The surface that the binder covers on its target, a nuclear transport factor 2 family protein from Actinomycetes, is made up of one face of a helix, the neighbouring strands and several loops. It mixes small nonpolar residues with aromatic rings and charged groups. The binder is a helical miniprotein of 66 residues. All structures and outcomes here are computed, with the effect of each change inferred from a predicted interface and not from experiment.

Target sequence: MDDELDRLRREVRQLRDHEEIRQLLFRYARGVDRADLELIRSVYAEGGTDHHGPFDGPGHDFAGVVVDGAKAVWDHVGNHHITNHYIELDGDRARAEVYFLACHPHADNGHPELAVMSGRYLDELERREGAWGIVRRTVISDWTRNHFGGAEWEKTTERGGYPGGRRGGADPSYEFFG

Starting binder sequence: SPVETFAKHMPKMSAKNAESVRKTVEWVGLFASRKKVQEIASLLLKWHADDPDKVATLKELQEKYS

Predicted starting complex, target first:
Amino acid sequence: MDDELDRLRREVRQLRDHEEIRQLLFRYARGVDRADLELIRSVYAEGGTDHHGPFDGPGHDFAGVVVDGAKAVWDHVGNHHITNHYIELDGDRARAEVYFLACHPHADNGHPELAVMSGRYLDELERREGAWGIVRRTVISDWTRNHFGGAEWEKTTERGGYPGGRRGGADPSYEFFG
Amino acid sequence: SPVETFAKHMPKMSAKNAESVRKTVEWVGLFASRKKVQEIASLLLKWHADDPDKVATLKELQEKYS
Repeated sequence: MDDELDRLRREVRQLRDHEEIRQLLFRYARGVDRADLELIRSVYAEGGTDHHGPFDGPGHDFAGVVVDGAKAVWDHVGNHHITNHYIELDGDRARAEVYFLACHPHADNGHPELAVMSGRYLDELERREGAWGIVRRTVISDWTRNHFGGAEWEKTTERGGYPGGRRGGADPSYEFFG
Repeated sequence: SPVETFAKHMPKMSAKNAESVRKTVEWVGLFASRKKVQEIASLLLKWHADDPDKVATLKELQEKYS
């Protein structure tokens, strides 16, 4: 009885951990898309970092960069779609590979255009006092498209200071999960 | 202005050298119009007017996003 209850408690905690991490990821996407500073800040653990293109620093500071950036450069609301994800739990720690598709409508010389970034978050997370938070996020760019020229199909994966995705074991996710 | 407010974060990301400036402007270019990239590059030209390598890089970027 006590051994089975302990096993069930561990299994339930694992399921809840997966769901709580998913909800954290959805809060981030909502926060970015709504330019909601406190919602974005809420996903980072105290001292958590975000390595996001040319930004490398506290996640709480990155939230301000994103909100101010949205006000400055987004012509229309955009969407971050959190999609397939792979989570490795280890007690109160976790590592997640999270796919996203980010879409930013804008106008370029009067023509409607769509900027797209397909990438992944490599998140290290900790559960502290009953709440999961990001302690280290690295953003991987797999591909991007902005600007309407075929010339912009060149290798833009690593533009903007992002480490690039790779096929096979050279992809940063292999070292990340190592 | 909103552009100036956003650009005030850029020294945290890209103030060190011309390559850092390039990465930051190209980062904006991943999700914004060419007009917005030009606005940011123009502001950065004013702020880095005393650094010839950054000026050259910003002028190249203005041409790229023209």

In the starting model, the binder's first helix lies along the target helix, with binder Phe6 against target Asp68, Gly69, Ala72 and Val73. From the binder's second helix, Trp27 reaches target Pro54, Phe62, Val65, Gly160 and Tyr162. A short loop then leads to binder Arg34, which forms a salt bridge with target Asp108. Each round alters the binder and compares the result with the parent sequence, meaning the best design up to that point.

In round 1, with Gln62→Leu included, the binder is predicted to track the parent sequence closely. This position lies in the fourth helix, and neither the polar amide nor the nonpolar leucine keeps up any contact with the target, which probably explains the indifference. The change is not kept.

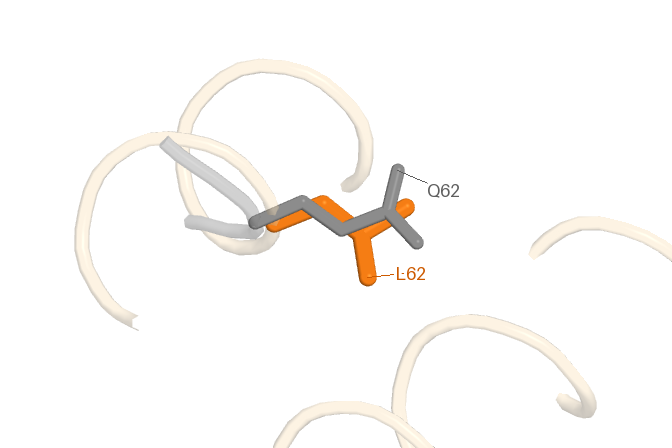
Gln62→Leu, with no target residue near enough to draw; close-ups show the old side chain in gray, the new one in orange and target residues in blue. Each close-up shows one of several predicted models, with close polar atoms joined by dashes; only those that persist from model to model count as bonds in the text.

If the binder is edited by Ala32→Ser in round 2, it is expected to bind about as strongly. Ala32, in the loop after the second helix, touches target Val73 and makes a backbone hydrogen bond to target Asn146. Serine gives up the nonpolar contact but keeps the bond, which needs no particular side chain. Binder Ser33 also leaves target His106, while binder Trp27 gains target Trp74. These shifts appear to balance, and the parent sequence stands.

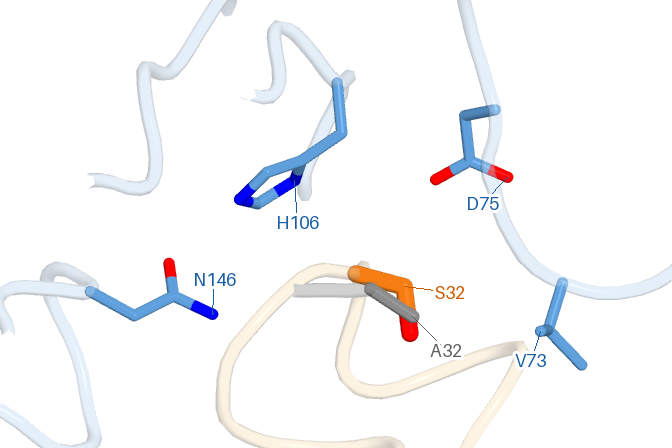
Ala32→Ser beside target Val73, Asp75, His106 and Asn146.

The effect of Pro2→Val/Lys36→Tyr in round 3 is a large drop in predicted binding. In the parent sequence, Pro2 rests against target Ala72 from the start of the first helix. Lys36, in the third helix, lies against target Val73 and hydrogen bonds to the backbone of target Ala72. The variant cannot be placed reliably, so its contacts are unknown. A rigid tyrosine may be unable to copy lysine's flexible reach, but either change could be responsible, and both are dropped.

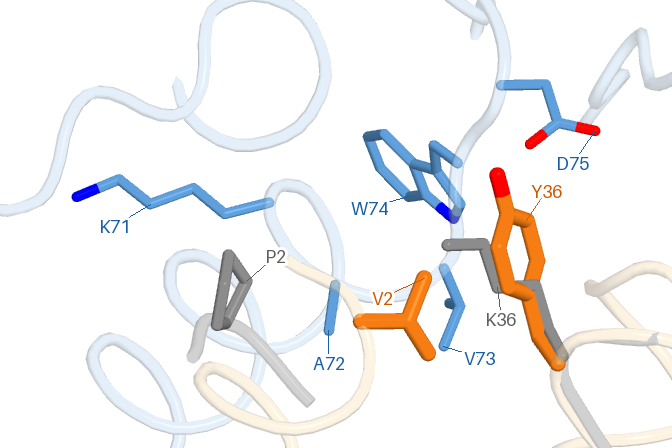
Pro2→Val/Lys36→Tyr, overlaid on the parent pose, near target Lys71, Ala72 and Val73.

When round 4 makes Phe31→Trp/Ser33→Gln, predicted binding goes down. Phe31, at the end of the second helix, touches target Val73 and His104, whereas tryptophan keeps only His104. In the loop, glutamine meets target Ala107 in place of His106. Binder Trp27 also loses its hydrogen bond and packing with target Tyr162, and binder Gly29 loses its backbone bond to target Asn146. The added bulk may dislodge this whole segment, though the two changes are not separated. Neither is kept.

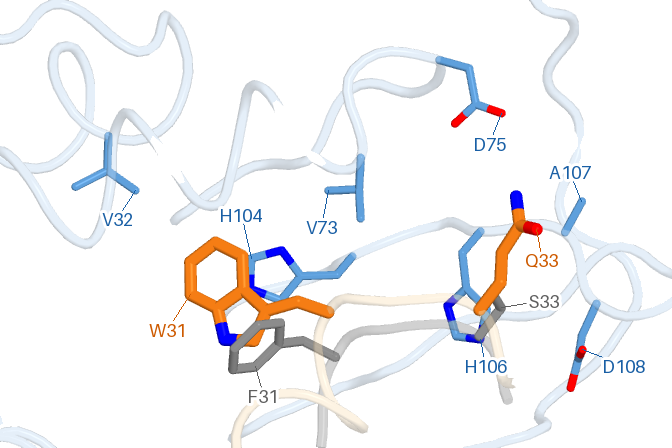
Phe31→Trp/Ser33→Gln with target Val73, His104, His106 and Ala107.

As long as it carries Ala32→Arg/Arg34→Tyr, the binder of round 5 is predicted to fall far short of the parent sequence. No dependable pose emerges. Arg34, which opens the third helix, normally lies against target His147 and Phe148 while pairing with Asp108, and tyrosine cannot supply that positive charge. A long arginine may also crowd the spot where Ala32 meets target Val73. Either could explain the result, and the pair is discarded.

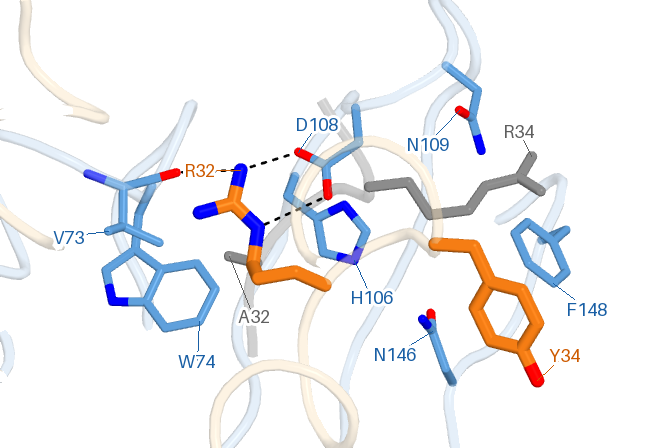
Ala32→Arg/Arg34→Tyr among target Val73, Asp108, Asn146 and Phe148.

Edited by Glu26→Gln in round 6, the binder should bind just as strongly, according to the prediction. Glu26, in the second helix, only grazes target Arg159 and Gly160, and the neutral glutamine has no lasting contact. Binder Pro2, His9 and Trp27 pick up target Lys71, Gly64 and Trp74, respectively, without evident benefit. The glutamate's charge seems to contribute little, and the parent sequence is unchanged.

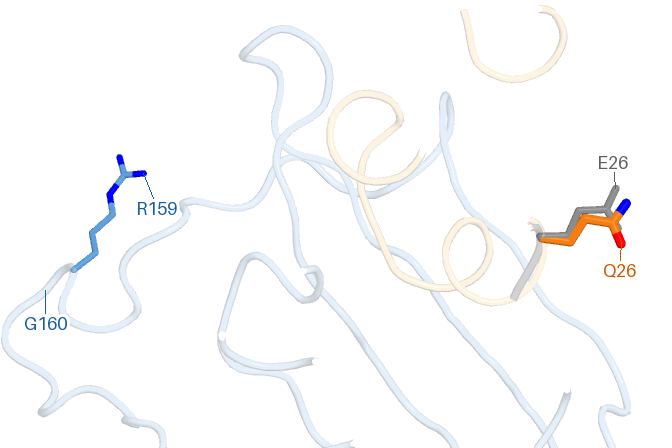
Glu26→Gln next to target Arg159 and Gly160.

For Phe6→Thr in round 7, computed target engagement is sharply reduced. The phenylalanine ring spreads from the first helix across target Asp68, Gly69, Ala72 and Val73, where the small glycine and alanine leave room for a broad, flat group. With threonine, the binder has no trustworthy placement. A short, polar, branched side chain probably cannot cover this patch and is also less suited to a helix. Phe6 stays.

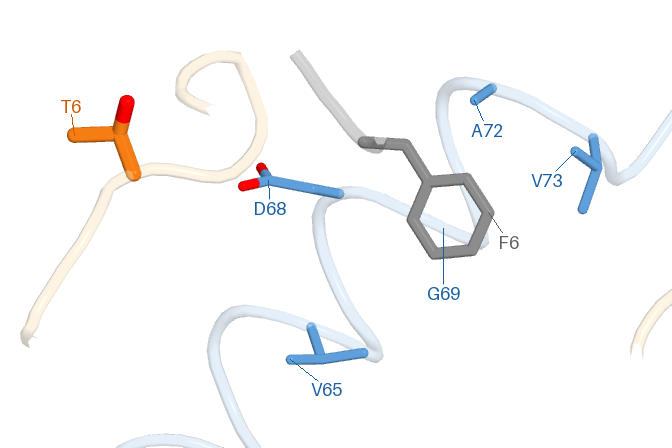
Phe6→Thr, overlaid on the parent pose, facing target Asp68, Gly69, Ala72 and Val73.

With Glu26→Asp in round 8, predicted binding goes up. Aspartate sits against target Arg159, which glutamate only brushed, and binder Ser33 shifts from target His106 to Asp108. Since glutamate has the same charge and performs like glutamine, charge alone is not the explanation. The shorter side chain may position its acidic group better beside the arginine, although no salt bridge is seen. This variant becomes the parent sequence.

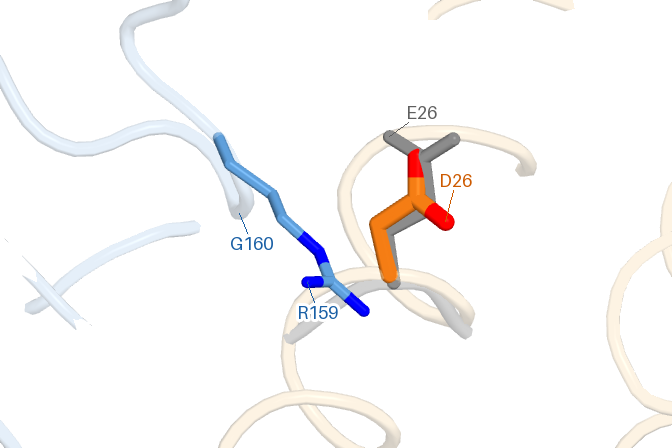
Glu26→Asp next to target Arg159 and Gly160.

In round 9, a binder that includes Met13→Leu is predicted to underperform the parent sequence. Both side chains reach from the first helix to target Pro54 and Phe55. Elsewhere, binder Trp27 gains target Phe62, and binder Ser33 returns from target Asp108 to His106. These contacts do not explain the decline, though flexible, unbranched methionine may fit the rings more snugly. Met13 is retained.

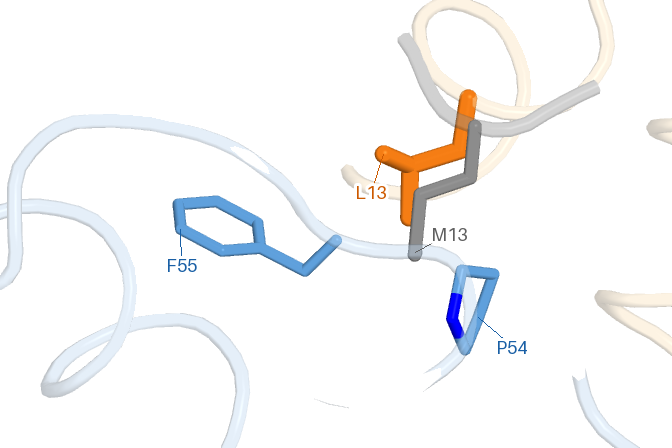
Met13→Leu against target Pro54 and Phe55.

If round 10 applies Ser33→Asn/Ala49→Lys, the binder is expected to hold the target more strongly. Serine touches only target Asp108 in the parent sequence. Asparagine keeps that contact, adds target His106, and hydrogen bonds to target Asp75 and the backbone of Ala107, as suits an amide among polar groups. Position 49, in a later loop, has no persistent target contact as either residue. The new bonds are a plausible cause, but asparagine is not tested alone. Both changes are carried forward.

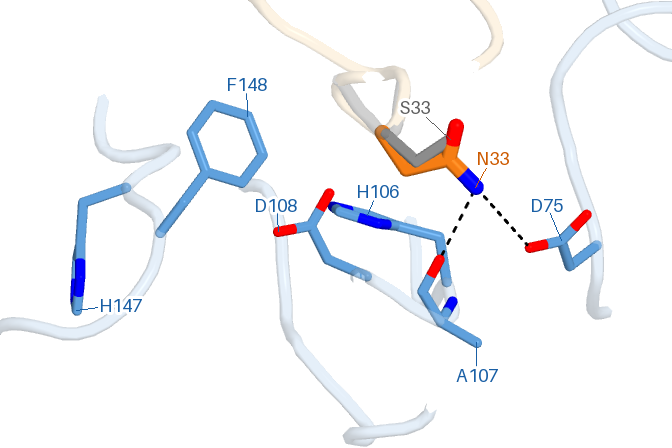
Ser33→Asn with target Asp75, His106, Ala107 and Asp108.

The effect of Val28→Ala/Leu30→Lys in round 11 is much weaker modelled binding. Both positions are in the second helix. Val28 skims target Val73, and alanine loses even that. Leu30 lies against target Thr144, Arg159 and Tyr162, whereas lysine keeps only Thr144 and hydrogen bonds to target Ser141. Binder Lys23, Asp26 and Trp27 also lose target Gly161, Arg159 and Gly160, respectively. A positive charge near the arginine may drive this loop away, and the smaller alanine could loosen the binder's own packing. Neither change is kept.

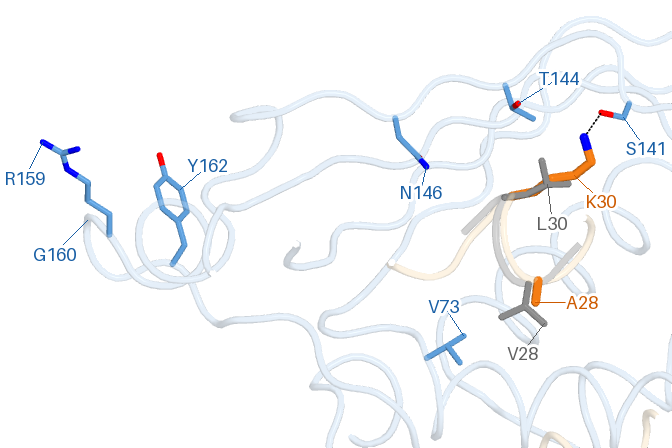
Val28→Ala/Leu30→Lys near target Val73, Ser141, Thr144, Arg159 and Tyr162.

When round 12 makes Pro11→Tyr/Asn33→Ser, computed binding rises. The restored serine touches only target His106 and gives up asparagine's hydrogen bonds, so those bonds appear dispensable. Position 11 has no regular target contact before or after, but binder Pro2 gains target Lys71 and binder Trp27 gains target Phe62. Removing a proline from within the first helix may steady it and help seat its neighbours, although the change is not isolated. This variant is the new parent sequence.

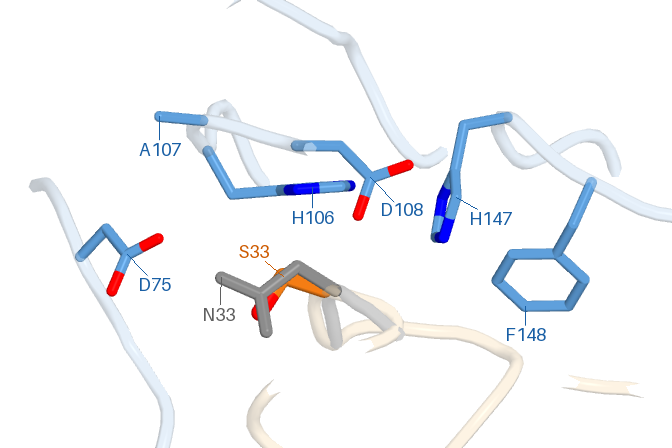
Asn33→Ser with target Asp75, His106, Ala107 and Asp108.

With Ser33→Ala/Arg34→Glu included in round 13, the binder is predicted to trail the parent sequence. Alanine touches target Asp108 instead of His106. Glutamate touches only target His147, losing arginine's salt bridge and backbone hydrogen bond to Asp108 and its contact with Phe148. Binder Lys23 also leaves target Gly161, and binder Trp27 leaves target Val65 and Gly160. Placing an acid near an acid is the likelier cause, but the alanine may contribute. Both are set aside.

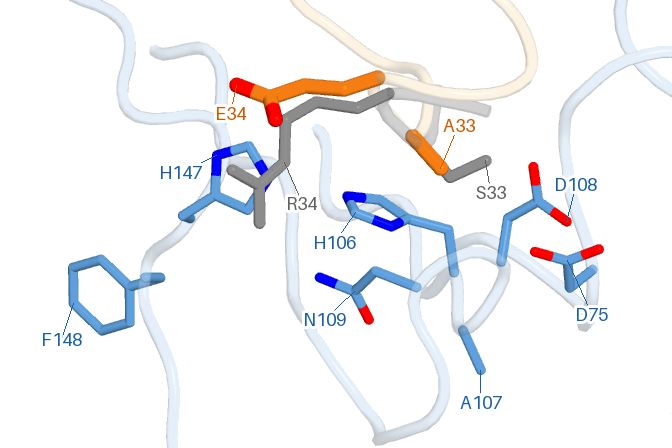
Ser33→Ala/Arg34→Glu among target His106, Asp108, His147 and Phe148.

Edited by Lys23→Arg in round 14, the binder is expected to bind about as well. Both long, basic side chains extend from the second helix to target Gly161, so they seem interchangeable here. A new backbone hydrogen bond from binder Gly29 to target Arg159 brings no clear advantage, and Lys23 stays.

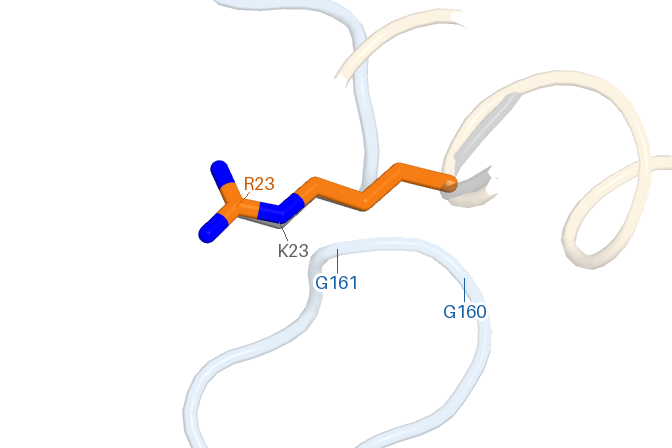
Lys23→Arg beside target Gly160 and Gly161.

For Pro2→Gly/Lys23→Pro in round 15, predicted engagement is greatly reduced. Pro2 lies against target Lys71 and Ala72, while glycine only brushes Ala72. Proline at position 23 trades lysine's contact with target Gly161 for glancing ones with Pro54, Gly160 and Gly161. Binder Thr5, Met13 and Trp27 lose target Asp68, Pro54 and Phe62, respectively, while binder Met10, Met13 and Phe31 find new partners. Proline may distort the second helix and glycine may fray the first, but their shares are unknown. Neither is adopted.

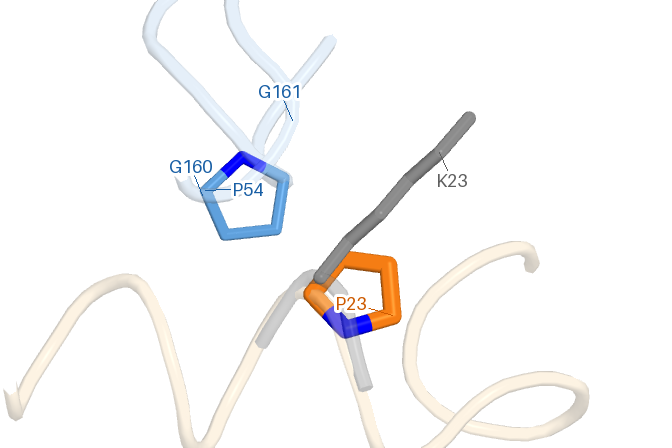
Lys23→Pro near target Pro54, Gly160 and Gly161.

The best design overall is that of round 12, which differs from the start by Pro11→Tyr/Glu26→Asp/Ala49→Lys. It is predicted to bind far better than the starting design, and its interface is modelled with confidence. None of these three residues holds a steady target contact in the final model, so their benefit may be largely indirect.

Final binder sequence: SPVETFAKHMYKMSAKNAESVRKTVDWVGLFASRKKVQEIASLLLKWHKDDPDKVATLKELQEKYS

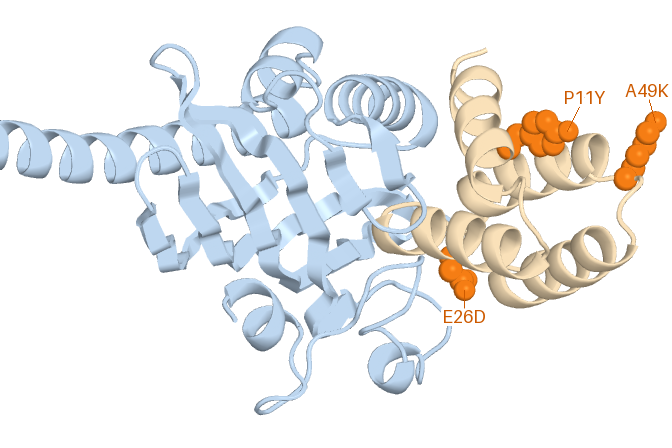
The whole final complex, with the target in pale blue, the binder in pale orange and the side chains that differ from the start as orange spheres.

Against this target, the predictions favor a broad aromatic ring at binder position 6 to cover target Gly69, Ala72 and Val73, and methionine over leucine at position 13 beside target Pro54 and Phe55. Binder Trp27 and His9, never varied, add packing and hydrogen bonds to target Tyr162 and Asp68, respectively. Aspartate is preferred at position 26, near target Arg159, and position 23 accepts lysine or arginine.

Evidence from paired changes is less certain. It favors nonpolar Leu30 against target Thr144 and Tyr162, Phe31 against target Val73 and His104, and a positive Arg34 facing target Asp108. It also supports keeping Pro2 and Lys36 by target Ala72, with alanine or serine at position 32 and serine or asparagine at position 33. The models argue against shrinking Phe6, adding bulk at positions 31 and 32, placing like charges near target Asp108 or Arg159, and putting proline in the middle of either of the first two helices.